The target is a DUF6438 domain-containing protein from Flavobacteriaceae.

Target sequence: MKKLICMSLILLYGSCAAQKEVLLDNQNLKFGLSKTRCLGKCPVYHFKVYENGDMVYHGIENVDKEGTHMLKLSSAEMEELEQAFTKIGFKSLELPRKGVIRDMPFTILTFEGKKLRYQPGGSTKELKNLVLRIEEMIVGKIGV

Starting nanobody, numbered sequentially along the chain: EVQLVESGGGLVQAGGSLRLSCVASGISVLFNDLAWYRQPPGNERDWVATIQLGSIKYADSVKGRFTVSRDNAKNTLYLQMNSLEPEDTATYYCWDDDTQIWGQGTLVTVSS

A model of the two together, with the target as the first chain:
Amino acid sequence: MKKLICMSLILLYGSCAAQKEVLLDNQNLKFGLSKTRCLGKCPVYHFKVYENGDMVYHGIENVDKEGTHMLKLSSAEMEELEQAFTKIGFKSLELPRKGVIRDMPFTILTFEGKKLRYQPGGSTKELKNLVLRIEEMIVGKIGV
Amino acid sequence: EVQLVESGGGLVQAGGSLRLSCVASGISVLFNDLAWYRQPPGNERDWVATIQLGSIKYADSVKGRFTVSRDNAKNTLYLQMNSLEPEDTATYYCWDDDTQIWGQGTLVTVSS
């Protein structure tokens, strides 16, 4: 009966839809890829995948799809991501410490509690390939 | 062009309440990993709370008294501080872990 009451309230006030934002309480982030703003035209987005297979993509600017897209990854897709991170030894990777370069974007990768952050020039071939593989999955899931 | 701007600091008596705001531009308060820190006079900056999509964590010293929340439409992060104590006196900072940017800080003074 709450669905019927909420649908009626939506027609009267329109505010119920605004309360349907992302609700991911008590979920652990398993995979993440984010790209941040730069001075130029850099893609800005967040890609987050939780242990239960919930996927959230949020496109901010200079991306083909803007806004929040919520999907479910299959077990095979979850395993593909896990294999991509483990193949490059992500959990044991160490990047050289560098000072922050103003107005340049960060690429941020997360896997099971480990976060790597780098700017242009601070990547490795393995990390670049990982990012491309993840971006290919995003395109396949949200239809760019 | 990422900016974080804190406000809402001031003088408050012990036992009182205060709400701090952090208005963000160039990032998303919903999707970025954000935190509140505080720097007591003459001391190092201490972690207060972290907010991530699906997770909020608090330092033990503030659990049950402080609450972090967001207003996504205004791209604003809040810190509600209740039951304030003199040891809560500090400059409070908003931090974006994704872009590594601090706000300018807002001073909170808790008097006996």
């Amino acid at each position: 009966m709450k669905k019927l009451i909420c649908m009626s309230l939506i027609l009267l006030y329109g505010s119920c839809a605004a309360q349907k934002e992302v609700l991911l309480d008590n979920q652990n982030l398993k995979f993440g890829l984010s790209k941040t703003r730069c001075l130029g035209k850099c893609p800005v987005y967040h890609f987050k995948v939780y242990e239960n297979g919930d996927m959230v993509y949020h496109g901010i600017e200079n991306v083909d799809k803007e806004g929040t897209h919520m999907l479910k990854l299959s077990s095979a897709e979850m395993e593909e991501l896990e294999q991509a991170f483990t193949k490059i030894g992500f959990k044991s990777l160490e990047l050289p410490r560098k000072g922050v370069i103003r107005d340049m974007p960060f690429t941020i990768l997360t896997f099971e509690g480990k976060k790597l952050r780098y700017q242009p020039g601070g990547s490795t071939k393995e990390l670049k390939n990982l990012v491309l593989r993840i971006e290919e999955m995003i395109v396949g899931k949200i239809g760019v | 062009e990422v900016q974080l701007v804190e406000s809402g600091g001031g003088l408050v008596q012990a036992g009182g309440s205060l709400r701090l705001s952090c208005v963000a531009s160039g990032i998303s308060v919903l999707f970025n990993d954000l935190a509140w820190y505080r720097q007591p006079p003459g001391n190092e900056r201490d972690w207060v709370a972290t907010i991530q999509l699906g997770s909020i964590k608090y330092a033990d010293s503030v659990k049950g008294r402080f609450t972090v929340s967001r207003d996504n439409a205004k791209n604003t992060l809040y810190l509600q501080m209740n039951s304030l104590e003199p040891e809560d006196t500090a400059t409070y900072y908003c931090w974006d872990d994704d872009t590594q940017i601090w706000g300018q800080g807002t001073l909170v003074t808790v008097s006996s």

All structures and binding outcomes here are computed predictions rather than measurements.

When G26R+S28R+D33P is applied to the starting design, binding should weaken sharply. In CDR1, G26 and S28 only graze the target, whereas D33 forms a salt bridge with the target's K115. The mutant cannot be placed reliably on the target. Trading that carboxylate for a rigid proline is a plausible cause, though the new arginines may share the blame.

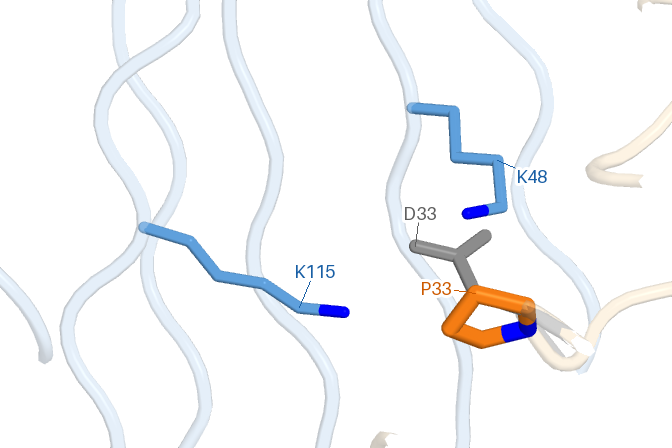
D33P overlaid on the earlier pose near target K48 and K115, with the old side chain gray, the new one orange and target residues blue. These views use one predicted model apiece and draw its polar contacts as dashes; the description keeps to bonds found in a majority of the models.

G54I+D98E+T99I is likely to be very detrimental relative to the start. G54 in CDR2 brushes target L24, D25 and N26. In CDR3, D98 rests on target I108 and pairs with K115, while T99 lies against target T36. No dependable complex emerges, so we cannot tell whether the trouble is the longer acid or either isoleucine.

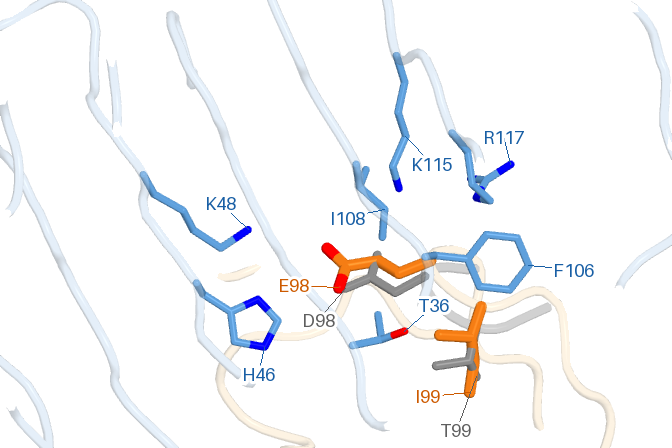
D98E and T99I on the earlier pose, with target T36, I108, K115 and their neighbors.

The G26A+S28G+D97W mutant is predicted to bind far less tightly than the start, with no clear docking position. D97 in CDR3 forms salt bridges with the target's K115 and R117, plus a backbone hydrogen bond to R117. A bulky, neutral indole cannot replace that charge pairing, making it a likelier culprit than the peripheral CDR1 substitutions.

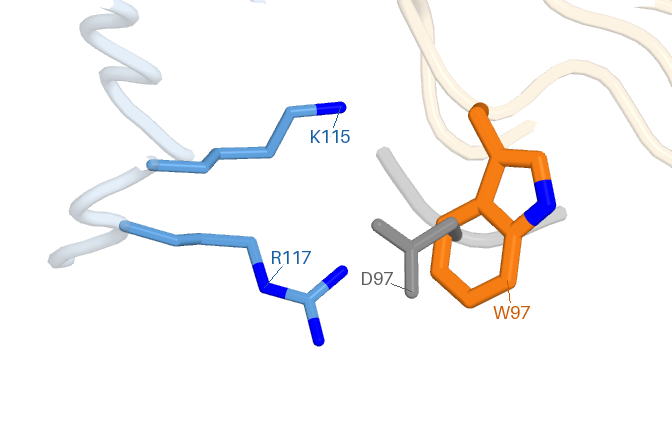
D97W beside target K115 and R117.

Following G54R alone, the nanobody is expected to bind much more weakly. The glycine sits at the edge of the target's L24 to N26 stretch, and the mutant finds no convincing fit. In this setting, a long cationic side chain may be hard to accommodate, or the loop may depend on glycine's flexibility.

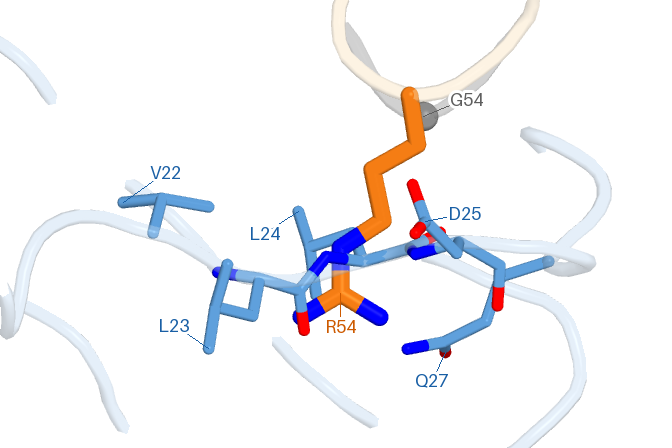
G54R superimposed on the earlier pose, near target V22 to D25 and Q27.

Placed in the starting design, D98W shifts predicted binding steeply downward. The aspartate both touches target I108 and pairs with K115, and with tryptophan the binding mode becomes uncertain. A nearby isoleucine does not make a hydrophobic pocket: this spot seems to need the charge, the small size or both.

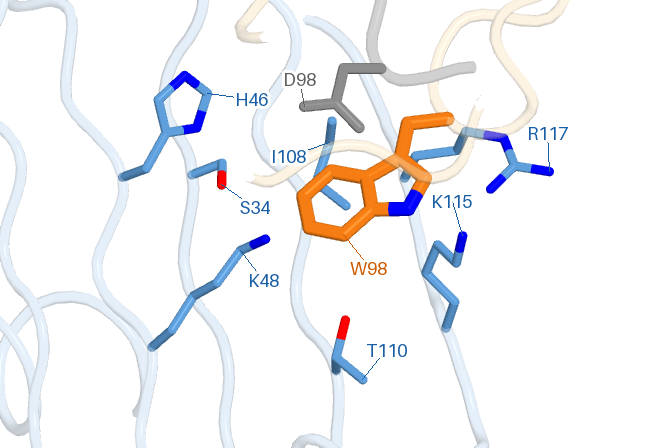
D98W among target residues including I108, T110, K115 and R117.

Given L53P, modelled binding drops heavily. This CDR2 leucine nestles against target V22, L24 and K48 and makes a backbone hydrogen bond to Y50. Proline offers less nonpolar reach, lacks an amide hydrogen and constrains the loop, any of which could explain why the mutant has no settled position.

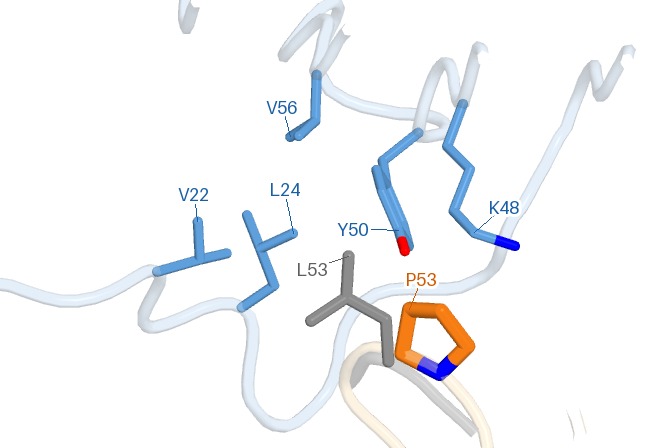
L53P on the earlier pose, with target V22, L24, K48, Y50 and V56.

With Q100L applied, binding should strengthen, and this mutant becomes the current lead. Glutamine and leucine at this CDR3 position both lie against target F106 and R117. Since the partners are unchanged, the gain presumably comes from a nonpolar side chain better matching the phenyl ring and the arginine's aliphatic stem.

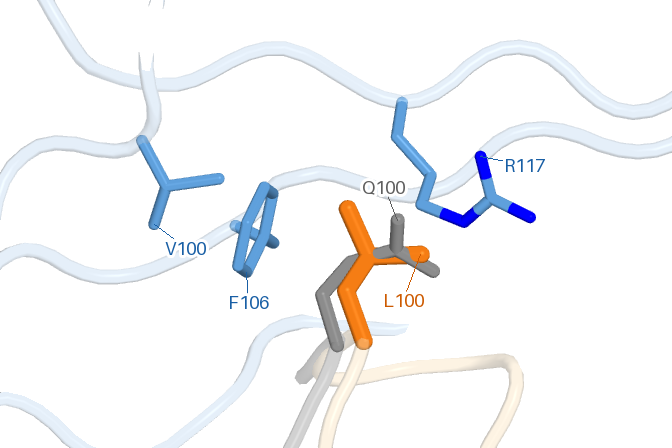
Q100L beside target V100, F106 and R117.

Relative to the current lead, G26A+N32S+D33T is likely to do serious harm. In the lead, G26 makes a backbone hydrogen bond to target R37, N32 hydrogen-bonds to target H46, and D33 bridges target K48 and K115. The mutant yields no trustworthy complex. Serine may fall short of the histidine, and threonine cannot form salt bridges, but their effects are not separated.

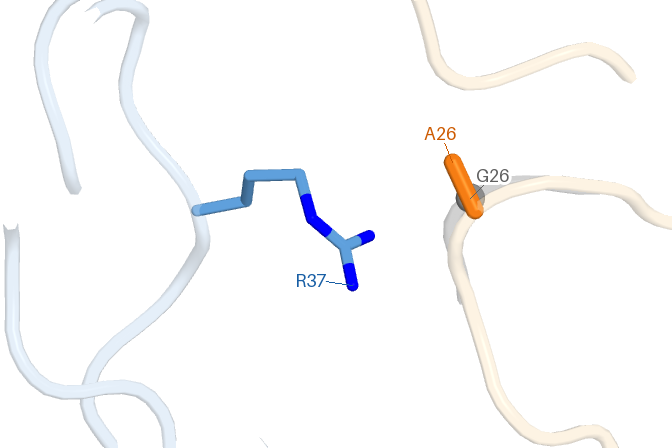
G26A overlaid on the earlier pose beside target R37.

The N32D+L53F+T99E variant is computed to bind much less tightly than the current lead. D32 keeps the hydrogen bond to target H46, and E99 still touches target T36. Position 53, however, leaves target K48 and Y50 for L29, T110, G113 and K115, pairing backbones with L29. The binder shifts, its F31 gaining target K48 and V56 and its R70 reaching target D25. These added contacts do not explain the loss; the larger ring or the extra acids may force a poorer overall fit.

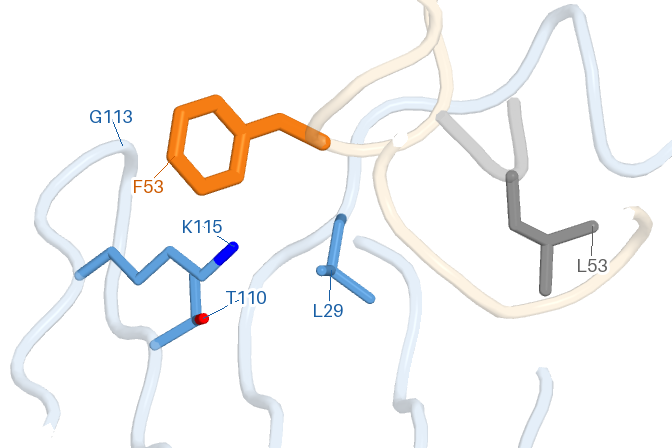
L53F with the old binder laid onto the new pose, near target L29, T110, G113 and K115.

After S55H+D97N, the binder should hold the target far more weakly, and its placement becomes unreliable. S55 has no persistent contact to lose, while D97 engages target K115 and R117. Asparagine nearly preserves aspartate's shape but removes its charge, which suggests that the charge matters, although the histidine could also interfere.

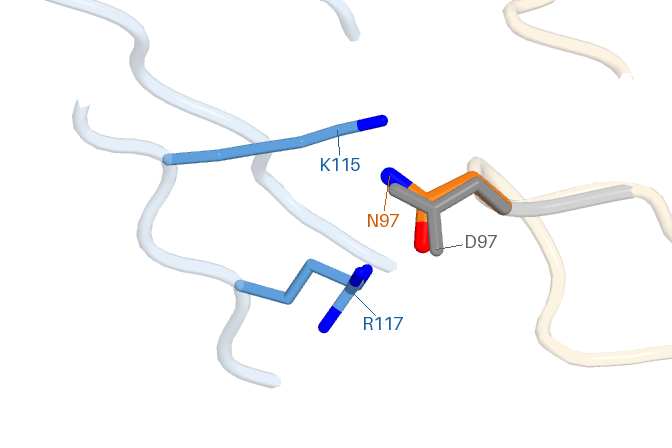
D97N on the earlier pose, with target K115 and R117.

Introducing L30P+F31W+D98P into the current lead moves predicted binding strongly for the worse. L30 has no regular partner, but F31 lies against target H46 and H58, with a backbone hydrogen bond to K48, and D98 pairs with target K115. There is no credible complex to inspect. Prolines in both loops, a larger ring and a lost acid are all possible causes.

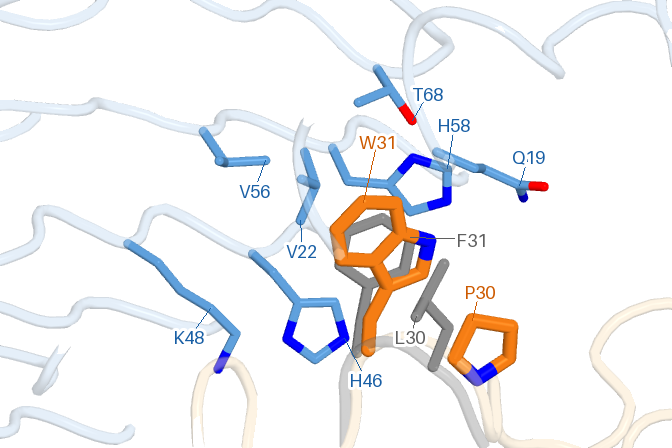
F31W and L30P on the earlier pose, near target residues including H46, K48, V56 and H58.

Predicted binding rises with G26Q+T99Q, and both substitutions join Q100L in the current lead. Q26 retains the backbone hydrogen bond to target R37. Q99 still rests on target T36, but now also hydrogen-bonds to it and reaches F106. The longer polar side chain is an attractive explanation, though neither substitution is tested alone.

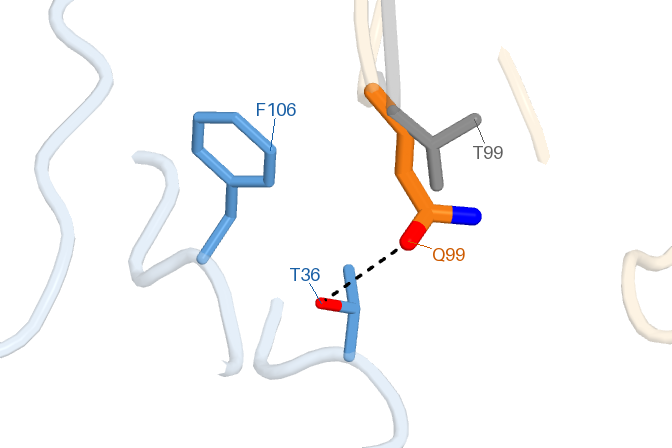
T99Q beside target T36 and F106.

When S28D+Q52E+G54R is added, the grip on the target should tighten, and all three are carried forward. D28 only skims target H58 and I60, but CDR2 changes considerably. Where Q52 had no stable contact, E52 forms a salt bridge with target K48, hydrogen-bonds to Y50 and lies against L29 and Y50. R54 keeps glycine's backbone pairing with target N26 and extends it to D25. It also forms salt bridges with the target's D25 and D54 and leans on Q27 and Y50.

The binder shifts, bringing S55, I56 and L100 onto target N26, L24 and V100, respectively. It gives up the hydrogen bonds from Q26, L53 and Q99 to target R37, Y50 and T36. Since G54R alone fared badly in the starting design, its value apparently depends on the surrounding substitutions, perhaps E52 especially.

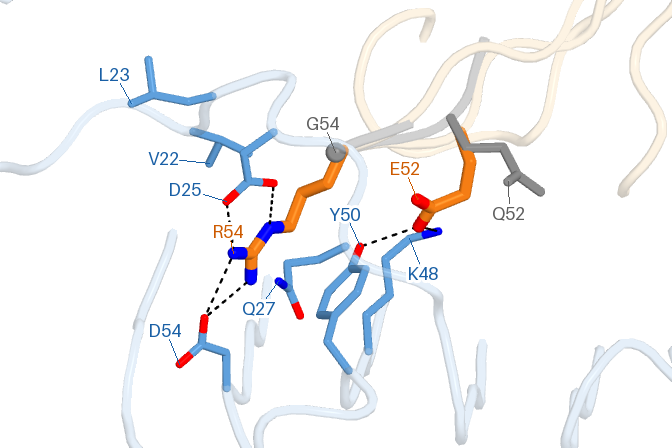
G54R and Q52E with target residues including D25, Q27, K48, Y50 and D54.

F31T+I56V+L100Y is likely to be highly damaging compared with the new lead. F31 covers target H46, V56 and H58, I56 touches target L24, and L100 fits against target V100, F106 and R117. The mutant does not dock convincingly. Shrinking the first two side chains may leave gaps, while tyrosine may crowd the third site.

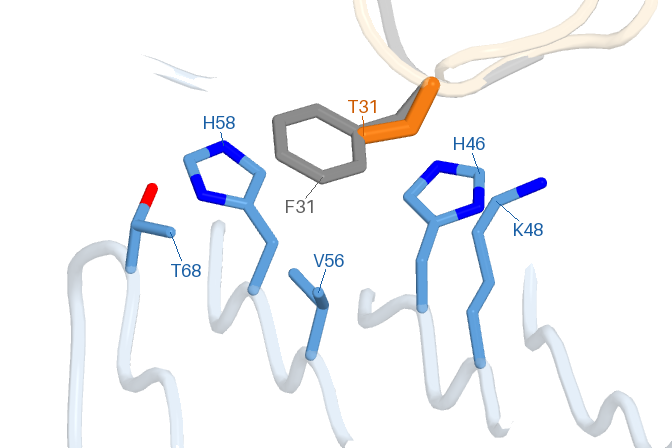
F31T on the earlier pose, with target H46, K48, V56, H58 and T68.

The R54G revertant is predicted to bind far less tightly than the current lead. Glycine merely brushes target E21 and N26, and E52 loses its hold on target K48 and Y50. Older contacts return, from Q26 to target R37 and from L53 to target L24 and Y50, without compensating. This isolates the arginine's importance in this background and suggests that it helps position E52.

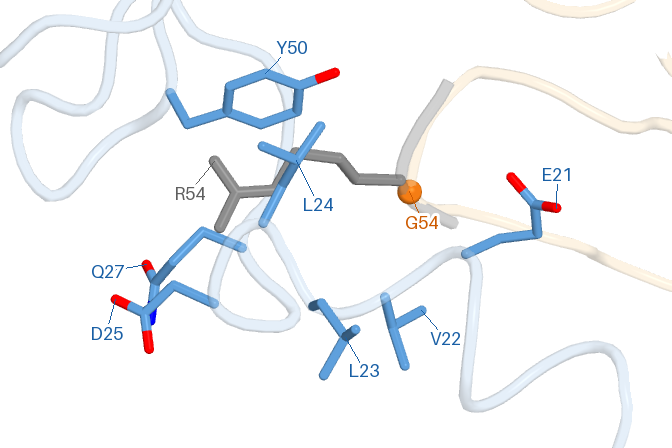
R54G near target E21 to D25, Q27 and Y50.

Following S55D, binding is expected to be much weaker. Serine sits against target N26, whereas aspartate hardly reaches it. Its neighbors suffer too: R54 loses its backbone bond to target D25 and its packing against target D54, and I56 leaves target L24. An acid so near the target's D25 may be repelled, unsettling the loop.

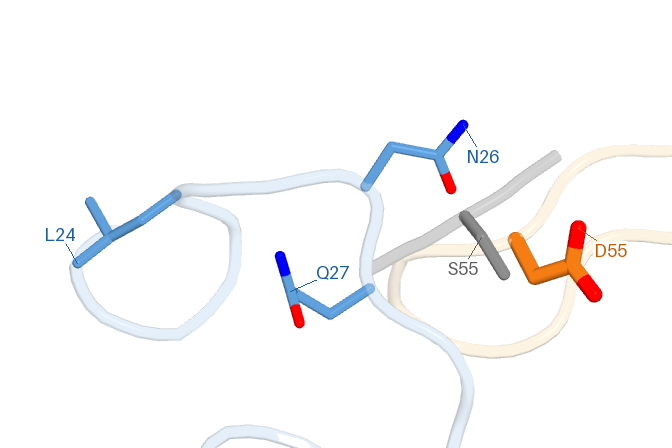
S55D beside target L24, N26 and Q27.

D28T, placed in the current lead, leaves predicted binding about where it was and is not kept. Aspartate grazes target H58 and I60, and threonine only I60. Elsewhere, the binder's E1 gains a salt bridge to target R102, while L100 loses target F106. Position 28 appears peripheral, with little need for a charge.

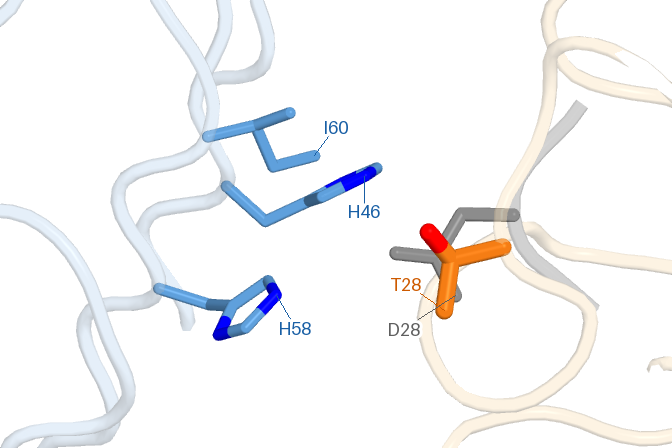
D28T near target H46, H58 and I60.

The best design overall is G26Q+S28D+Q52E+G54R+T99Q+Q100L, which has a confidently modelled interface and is predicted to bind far better than the start.

Final sequence: EVQLVESGGGLVQAGGSLRLSCVASQIDVLFNDLAWYRQPPGNERDWVATIELRSIKYADSVKGRFTVSRDNAKNTLYLQMNSLEPEDTATYYCWDDDQLIWGQGTLVTVSS

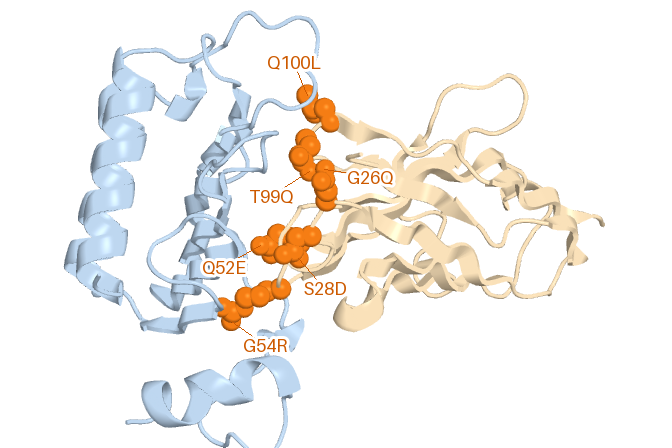
The whole final complex, with the target pale blue, the binder pale orange and side chains that differ from the start as orange spheres.

The predictions favor a binder that meets the target's basic strand residues, K48, K115 and R117, with aspartates at 33, 97 and 98. Around these, the preferred design keeps an aromatic F31 over target H46, V56 and H58, a hydrogen-bonding N32 beside target H46, and aliphatic L53 and I56 against target V22 and L24. Leucine is favored over glutamine at 100, next to target F106, and glutamine suits 99, against target T36. In CDR2, the predictions favor E52 and R54 together, facing the target's K48 and its D25 and D54, respectively, with a small neutral residue at 55. Position 28 looks more forgiving.

They disfavor proline at 53, tryptophan at 98, aspartate at 55 and arginine at 54 without its supporting substitutions. On the less direct evidence of combined mutants, they also argue against neutralizing D33 or D97, resizing F31 or putting prolines elsewhere in the contact loops.